The target is 4a-hydroxytetrahydrobiopterin dehydratase from Flavobacteriales.

Target sequence: MNTHGLNKSLKNLKYNWKIIDNKIQIKVEFKDFVTAFEFMQEISKECIRINHHPNWTNSYNKLKISLFTHDLQKITDLDFKLAKIIDHKLSEYKI

Starting binder sequence: MSEEDRNALLAWLRDLRRNMQKYQREFLEEARESGDSDPEEVREIERGFRREMRRMEALIAEVAARS

The predicted pose of the binder on its target:
Amino acid sequence: MNTHGLNKSLKNLKYNWKIIDNKIQIKVEFKDFVTAFEFMQEISKECIRINHHPNWTNSYNKLKISLFTHDLQKITDLDFKLAKIIDHKLSEYKI
Amino acid sequence: MSEEDRNALLAWLRDLRRNMQKYQREFLEEARESGDSDPEEVREIERGFRREMRRMEALIAEVAARS
Repeated sequence: MNTHGLNKSLKNLKYNWKIIDNKIQIKVEFKDFVTAFEFMQEISKECIRINHHPNWTNSYNKLKISLFTHDLQKITDLDFKLAKIIDHKLSEYKI
Repeated sequence: MSEEDRNALLAWLRDLRRNMQKYQREFLEEARESGDSDPEEVREIERGFRREMRRMEALIAEVAARS
């Protein structure tokens, strides 16, 4: 995906996703620890469905999510598909 | 899903489970050390964690059963 495609796809996302280290990233804060786990479990269902998963760092109620396609060593349409799914789920948690 | 894709997803799910267990343990240790925590509130958080862990175990089992 070229720079023009990346910028267009970023504009289609609802939350503040950024390109950092050639990955698309977002930082999220949930109301509490259990809510963050519930969110991660729900996203895991989607990861299984689309056969793609994020890299994330979790500290209690905070989550940093990074999307990248390792097999192709770049950001792909599959990363943006997962980002859209995450966006939708985040809206259900009133973030 | 290829066997390689399934194994990669399983590894990721199992690592996520391990991290969730780690953070839950650290939370309970901090609550016990502080002495300020309401015991019923701590029990409610433990129940929530057990519920989420059961759901995670079911997902891992589902992926592991795919061929």

All structures here are computed models of target and binder, and all binding outcomes are predictions drawn from them, not measurements.

The first step makes the replacements L13R and Y23T in the binder's first helix. Leu13 rests against the target's Ile48, while Tyr23 lies on its Phe33 and Asn58 and hydrogen bonds to the Asn58 backbone. With both replacements, the complex is predicted to be less stable than that of the baseline, the best design so far, which here is the starting one. No reliable pose emerges. A charge beside isoleucine or a much shorter side chain at position 23 could be responsible.

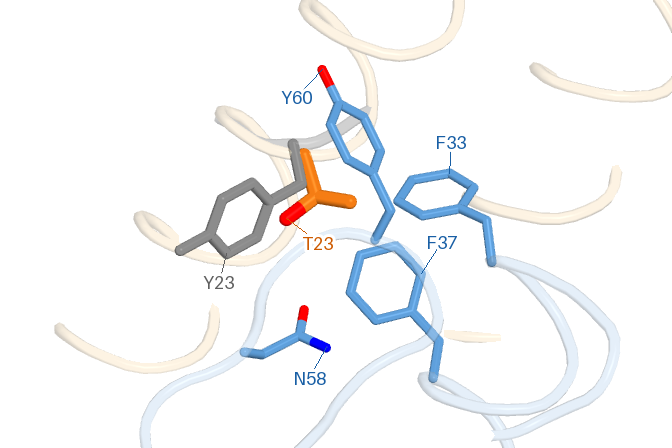
Y23T overlaid on the baseline pose near Phe33 and Asn58, with the old side chain gray, the new one orange and target residues blue. Dashes in these pictures mark polar contacts in a single prediction; a bond that most other predictions lack is treated as absent in the text.

The next step pairs W12R with Q24E. The binder's Trp12 sits among the target's Ser44, Cys47, His53, Pro54 and Trp56 and hydrogen bonds to the Pro54 backbone; Gln24 only grazes the target's Phe33. This binder is predicted to underperform the baseline by a wide margin. Its placement is uncertain. Trading a broad ring for a flexible, charged chain is the likelier cause, although Q24E may contribute.

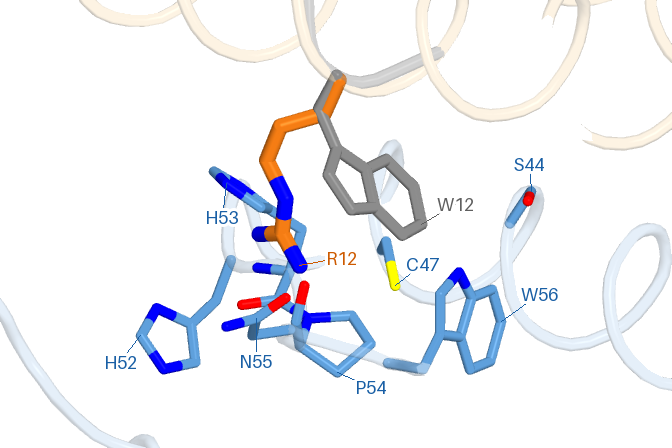
W12R overlaid on the baseline pose among the target's Cys47, His53, Pro54 and Trp56.

D5E lengthens the binder's Asp5, which touches and hydrogen bonds to the target's Asn51. The replacement likely makes the binder neither tighter nor looser, and the baseline stays. Glu5 keeps the same interactions, suggesting that either acid can reach this partner.

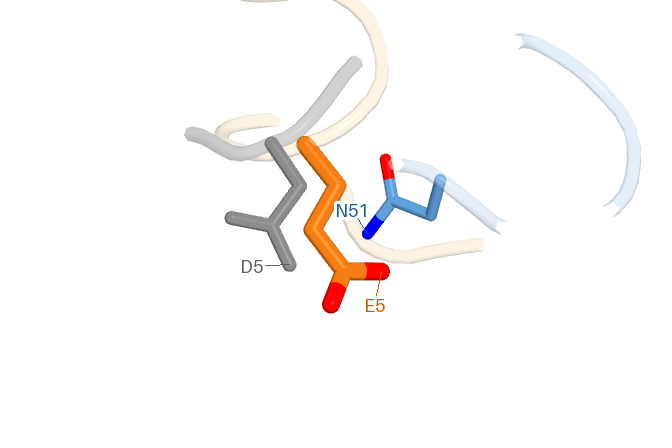
D5E beside the target's Asn51.

Q24R puts a positive charge where the binder's Gln24 brushes the target's Phe33. Assuming the binder acquires it, the complex is expected to be about as stable as before, so it is not kept. Arg24 is just as peripheral, and a new contact between the binder's Phe49 and Phe33 brings no evident benefit.

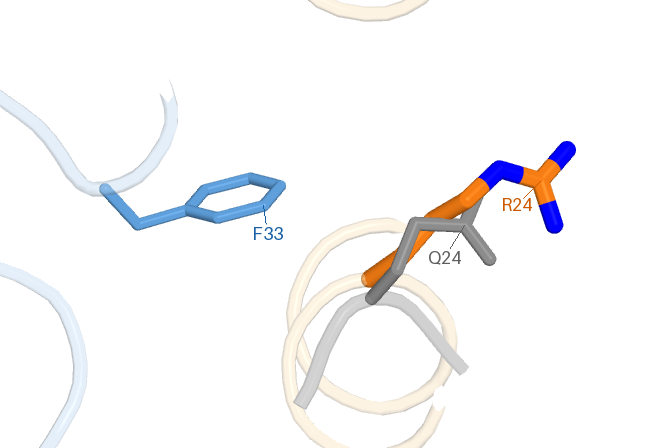
Q24R near the target's Phe33.

M20I and L59Y alter both binder helices. Met20 lies on the target's Phe37, and Leu59 on its Lys45 and Ile48. The binder bearing them underperforms the baseline in the prediction. The model cannot place it confidently. Branched isoleucine may lack methionine's reach, or tyrosine may be too bulky for the leucine site.

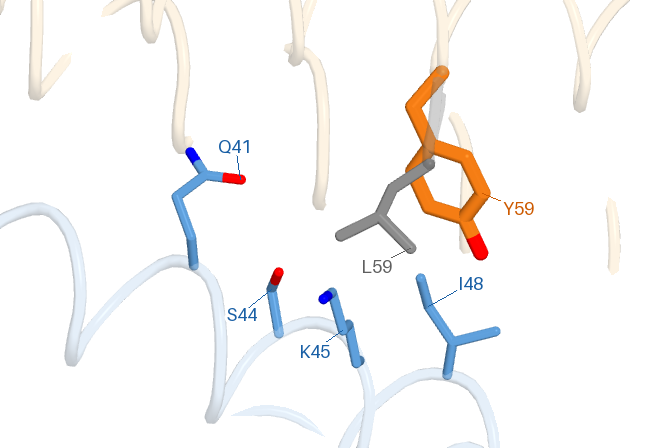
L59Y near the target's Gln41, Ser44, Lys45 and Ile48.

The following step combines L13Q and R55T. The binder's Leu13 contacts the target's Ile48, and Arg55 forms a salt bridge with the target's Glu42 while lying near the like-charged Lys45. The pair likely makes a looser binder than the baseline. No dependable pose results. Both polar substitutes for Leu13 have now fared poorly, consistent with a need for a nonpolar side chain, but neither came alone, and losing the salt bridge may also matter.

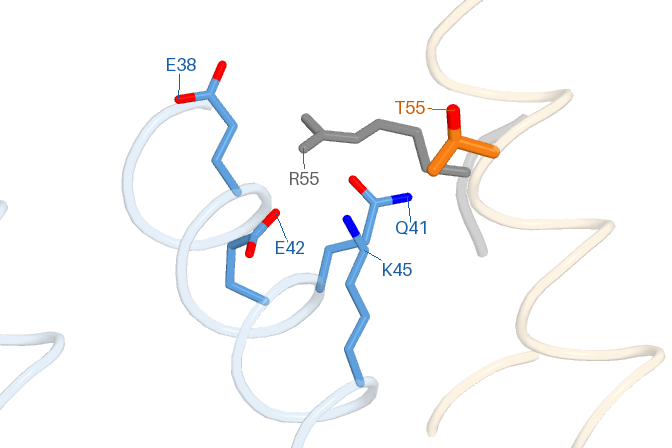
R55T near the target's Glu38, Gln41, Glu42 and Lys45.

W12V comes with R66K. The binder's Trp12 occupies the site between the target's Cys47, Pro54 and Trp56, whereas Arg66 scarcely reaches the target's Ile48. With these replacements, the modeled complex is less stable. The pose is unresolved. Since R66K is conservative and marginal, the likelier explanation is that valine, though nonpolar, is too small to stand in for tryptophan.

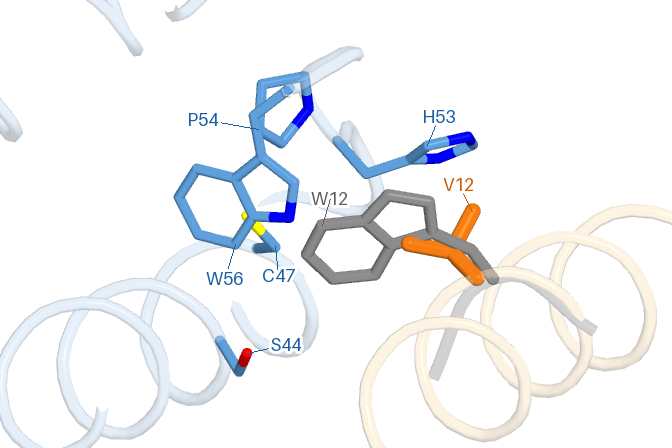
W12V overlaid on the baseline pose among the target's Cys47, His53, Pro54 and Trp56.

L9V and L16I change leucines of the binder's first helix. Leu9 meets the target's Ile48 and His53, and Leu16 its Trp56. This binder is predicted to fall short of the baseline. It has no trustworthy pose. Both new residues branch close to the backbone, which suits a helix less well and may spoil the fit.

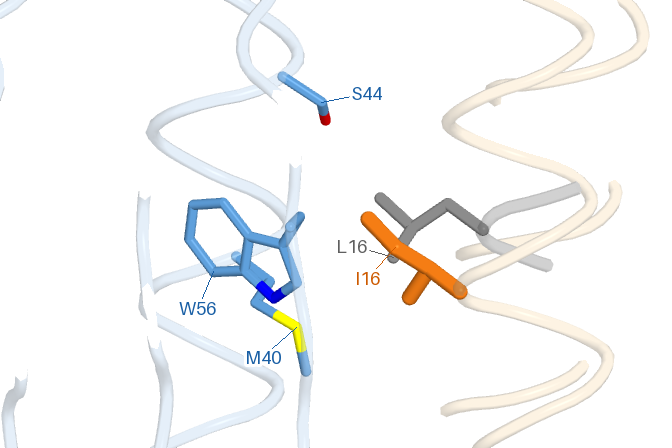
L16I near the target's Met40, Ser44 and Trp56.

Next come S2T and Y23P. The binder's Ser2 has no steady contact, while Tyr23 engages the target's Phe33 and Asn58. Together they likely make a much looser binder. The model settles on no pose. Proline lacks a backbone amide hydrogen and probably disrupts the first helix, a more plausible cause than the mild change at position 2.

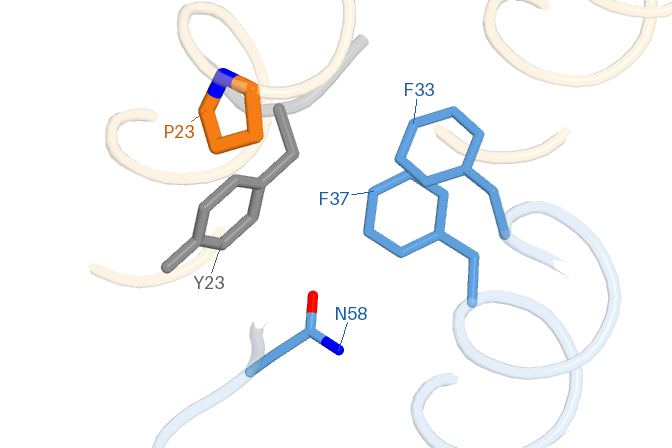
Y23P overlaid on the baseline pose near the target's Phe33, Phe37 and Asn58.

A8S is now combined with Q24R. The binder's Ala8 makes no consistent contact, and Gln24 skims the target's Phe33. Assuming the binder acquires both, the complex is predicted to be far more stable, and this design becomes the baseline. Ser8 lightly touches the target's His53, Arg24 remains peripheral, and the binder's Met53 and Met56 now meet the target's Phe37. Because Q24R alone was neutral, A8S is implicated, by itself or in combination. Its faint contact does not explain so large a gain.

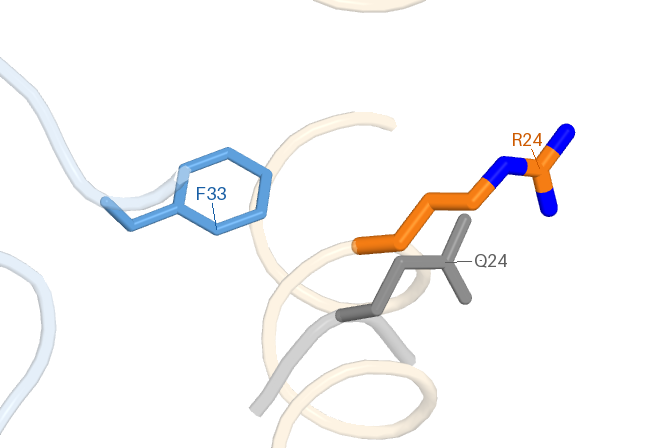
Q24R beside the target's Phe33, in the design that also carries A8S.

L9M changes the binder's Leu9, which in the new baseline touches only the target's Ile48. The binder bearing it is predicted to outperform the baseline greatly and takes its place. Met9 reaches the target's Cys47, Ile48, Asn51 and His53. Elsewhere, the binder's Leu13 gains contact with Ile48, and its Arg55 and Leu59 with the target's Gln41, although its Glu52 loses a backbone hydrogen bond with Gln41. A slender, flexible side chain probably follows this surface better than a branched one.

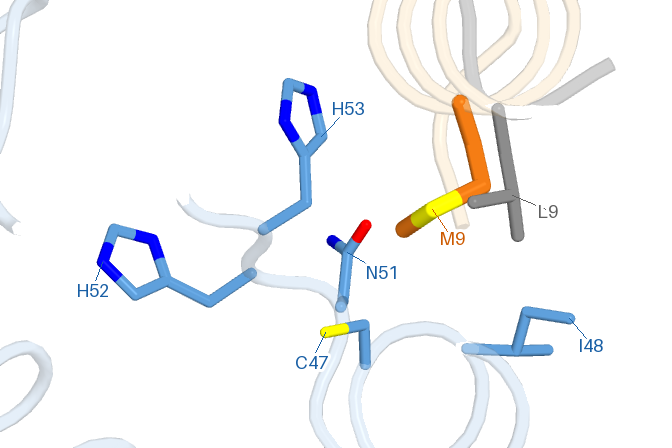
L9M among the target's Cys47, Ile48, Asn51 and His53.

S8R and F49I follow. The binder's Ser8 by now hydrogen bonds to the target's His53, and Phe49 lies against its Phe37. The replacements likely make a looser binder and are dropped. Arg8 forms a salt bridge with the target's Asp71 instead, and Ile49 shifts to its Phe33 and Val34. The binder's Met9 loses the target's Cys47, and its Ile45 loses Phe33. The new ion pair apparently cannot offset the lost hydrogen bond and packing.

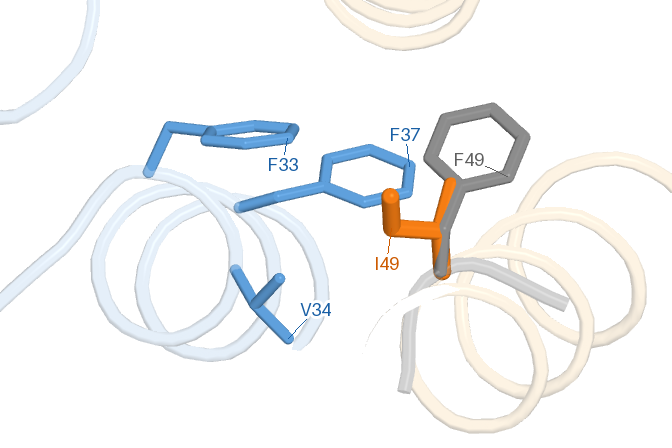
F49I near the target's Phe33, Val34 and Phe37.

W12F puts a smaller ring in place of the binder's Trp12, which still spans the target's Ser44 to Trp56 site and bonds to the Pro54 backbone. With this replacement, the complex is expected to be less stable. Phe12 retains the target's Cys47, His53, Pro54 and Trp56 but loses Ser44 and the hydrogen bond. Contacts also shift around the binder's Met20, Tyr23 and Phe49. This isolated change suggests that aromatic character is not enough: the indole's size and NH donor probably both count.

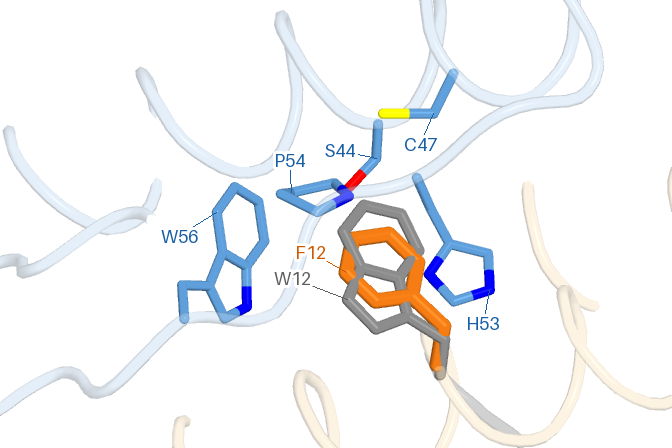
W12F among the target's Ser44, Cys47, His53, Pro54 and Trp56.

The next step joins Y23M and R55K. The binder's Tyr23 now contacts the target's Phe33, Asn58, Ser59 and Tyr60, with hydrogen bonds to the backbones of Asn58 and Tyr60; Arg55 rests on the target's Gln41. This binder is predicted to outperform the baseline, and both replacements carry forward. Met23 keeps Phe33, Ser59 and Tyr60 without the hydrogen bonds, and Lys55 keeps Gln41. The binder's Glu26 newly touches and hydrogen bonds to Tyr60, which may compensate. Tyrosine is evidently dispensable here, though neither replacement can be credited alone.

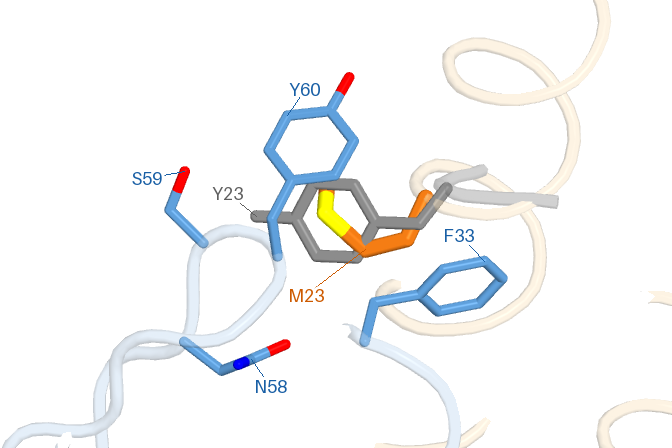
Y23M near the target's Phe33, Asn58, Ser59 and Tyr60.

D5K and E26I remove acidic side chains from the binder. Asp5 hydrogen bonds to the target's Asn51 and sits near the like-charged Asp71, while Glu26 bonds to the target's Tyr60. The pair likely loosens binding relative to the baseline. Lys5 still touches Asn51 and gains a salt bridge with Asp71, but loses its hydrogen bond; Ile26 has no lasting contact. The lost interactions seem to outweigh the better charge pairing.

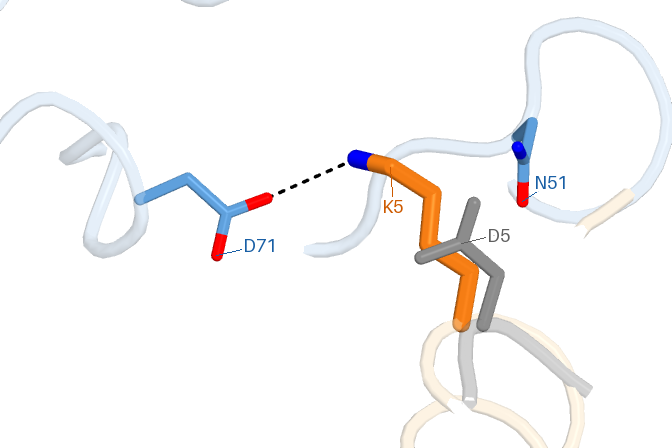
D5K beside the target's Asn51 and Asp71.

L16W enlarges the binder's Leu16, which nestles against the target's Met40 and Trp56. Assuming the binder acquires it, the modeled complex is far less stable. Trp16 also reaches the target's Phe37, Gln41 and Ser44, but its neighbors rearrange. The binder's Leu13 loses the target's Ile48, its Glu26 no longer lies against the target's Tyr60, and its Asn19 bonds to the backbone of the target's Asn58 instead of the side chain. The large ring probably pushes the helix out of its seat, so touching more residues need not mean fitting better.

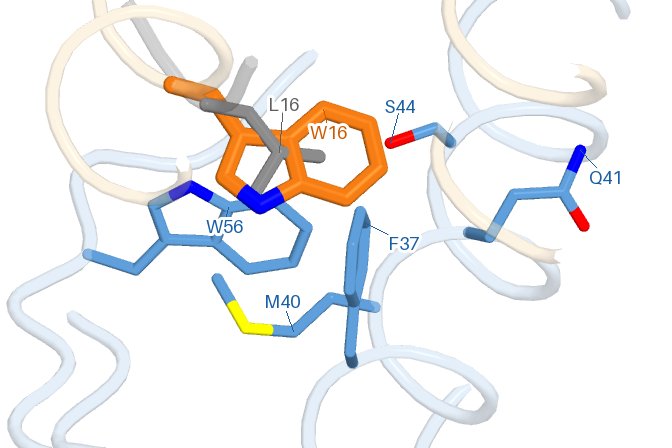
L16W among the target's Phe37, Met40, Gln41, Ser44 and Trp56.

M9Y comes with K55R. The binder's Met9 fits against the target's Cys47, Ile48, Asn51 and His53, and Lys55 against its Gln41. The binder bearing both is predicted to fall far below the baseline. It cannot be placed reliably. Arg55 was present in earlier baselines, so suspicion falls mainly on the rigid ring at position 9.

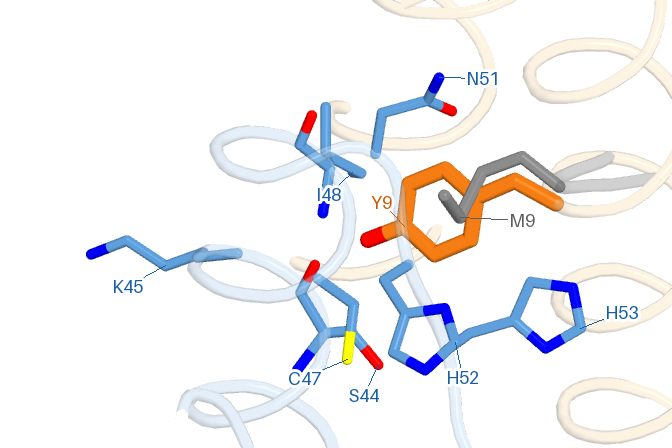
M9Y overlaid on the baseline pose near the target's Cys47, Ile48, Asn51 and His53.

M9F and M20V replace the binder's Met9, beside the target's Cys47 and His53, and Met20, on its Phe37 and Met40. They likely make a far looser binder. Again no firm pose appears. Both aromatic substitutes at position 9 and both branched ones at position 20 have fared poorly, suggesting a preference for methionine's shape, though each came with another replacement.

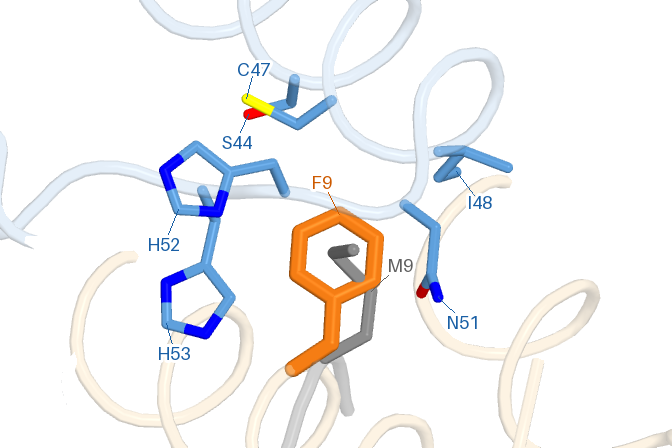
M9F near the target's Cys47, Ile48, Asn51 and His53.

The best design overall carries A8S, L9M, Y23M, Q24R and R55K. It is predicted to bind far better than the starting design, with a confidently modeled interface.

Final binder sequence: MSEEDRNSMLAWLRDLRRNMQKMRREFLEEARESGDSDPEEVREIERGFRREMRKMEALIAEVAARS

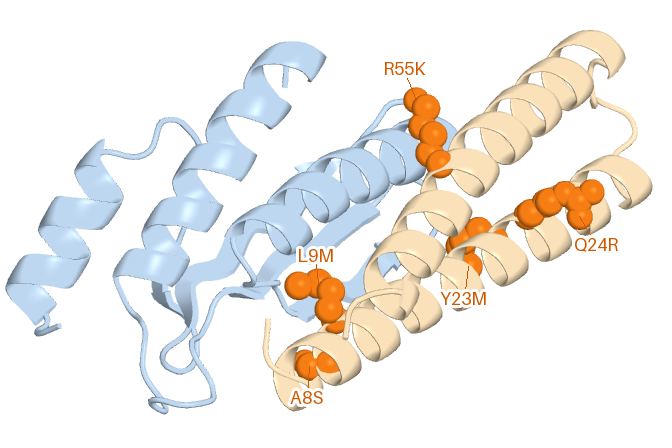
The final complex, with the target pale blue, the binder pale orange and side chains that differ from the start as orange spheres.

For this target, the predictions favor a closely fitted, largely nonpolar first helix. Its clearest preferences are tryptophan at binder position 12, bonded to the target's Pro54 backbone, methionine at 9 against the target's Cys47 and Ile48, and leucine at 16 on the target's Trp56. Paired replacements give weaker support for leucine at 13 and methionine at 20 and 23. On the second helix, the binder's Phe49, Met53 and Met56 cover the target's Phe37, while its Leu59 and Val63 cover Ile48.

Around this core, the models favor hydrogen bonding side chains: an acid at binder position 5 for the target's Asn51, serine at 8 for its His53 and glutamate at 26 for its Tyr60. They disfavor smaller or charged residues at 12, large rings at 9 or 16, polar residues at 13, proline within the helix, and salt bridges to the target's Asp71 gained at the expense of existing hydrogen bonds and packing.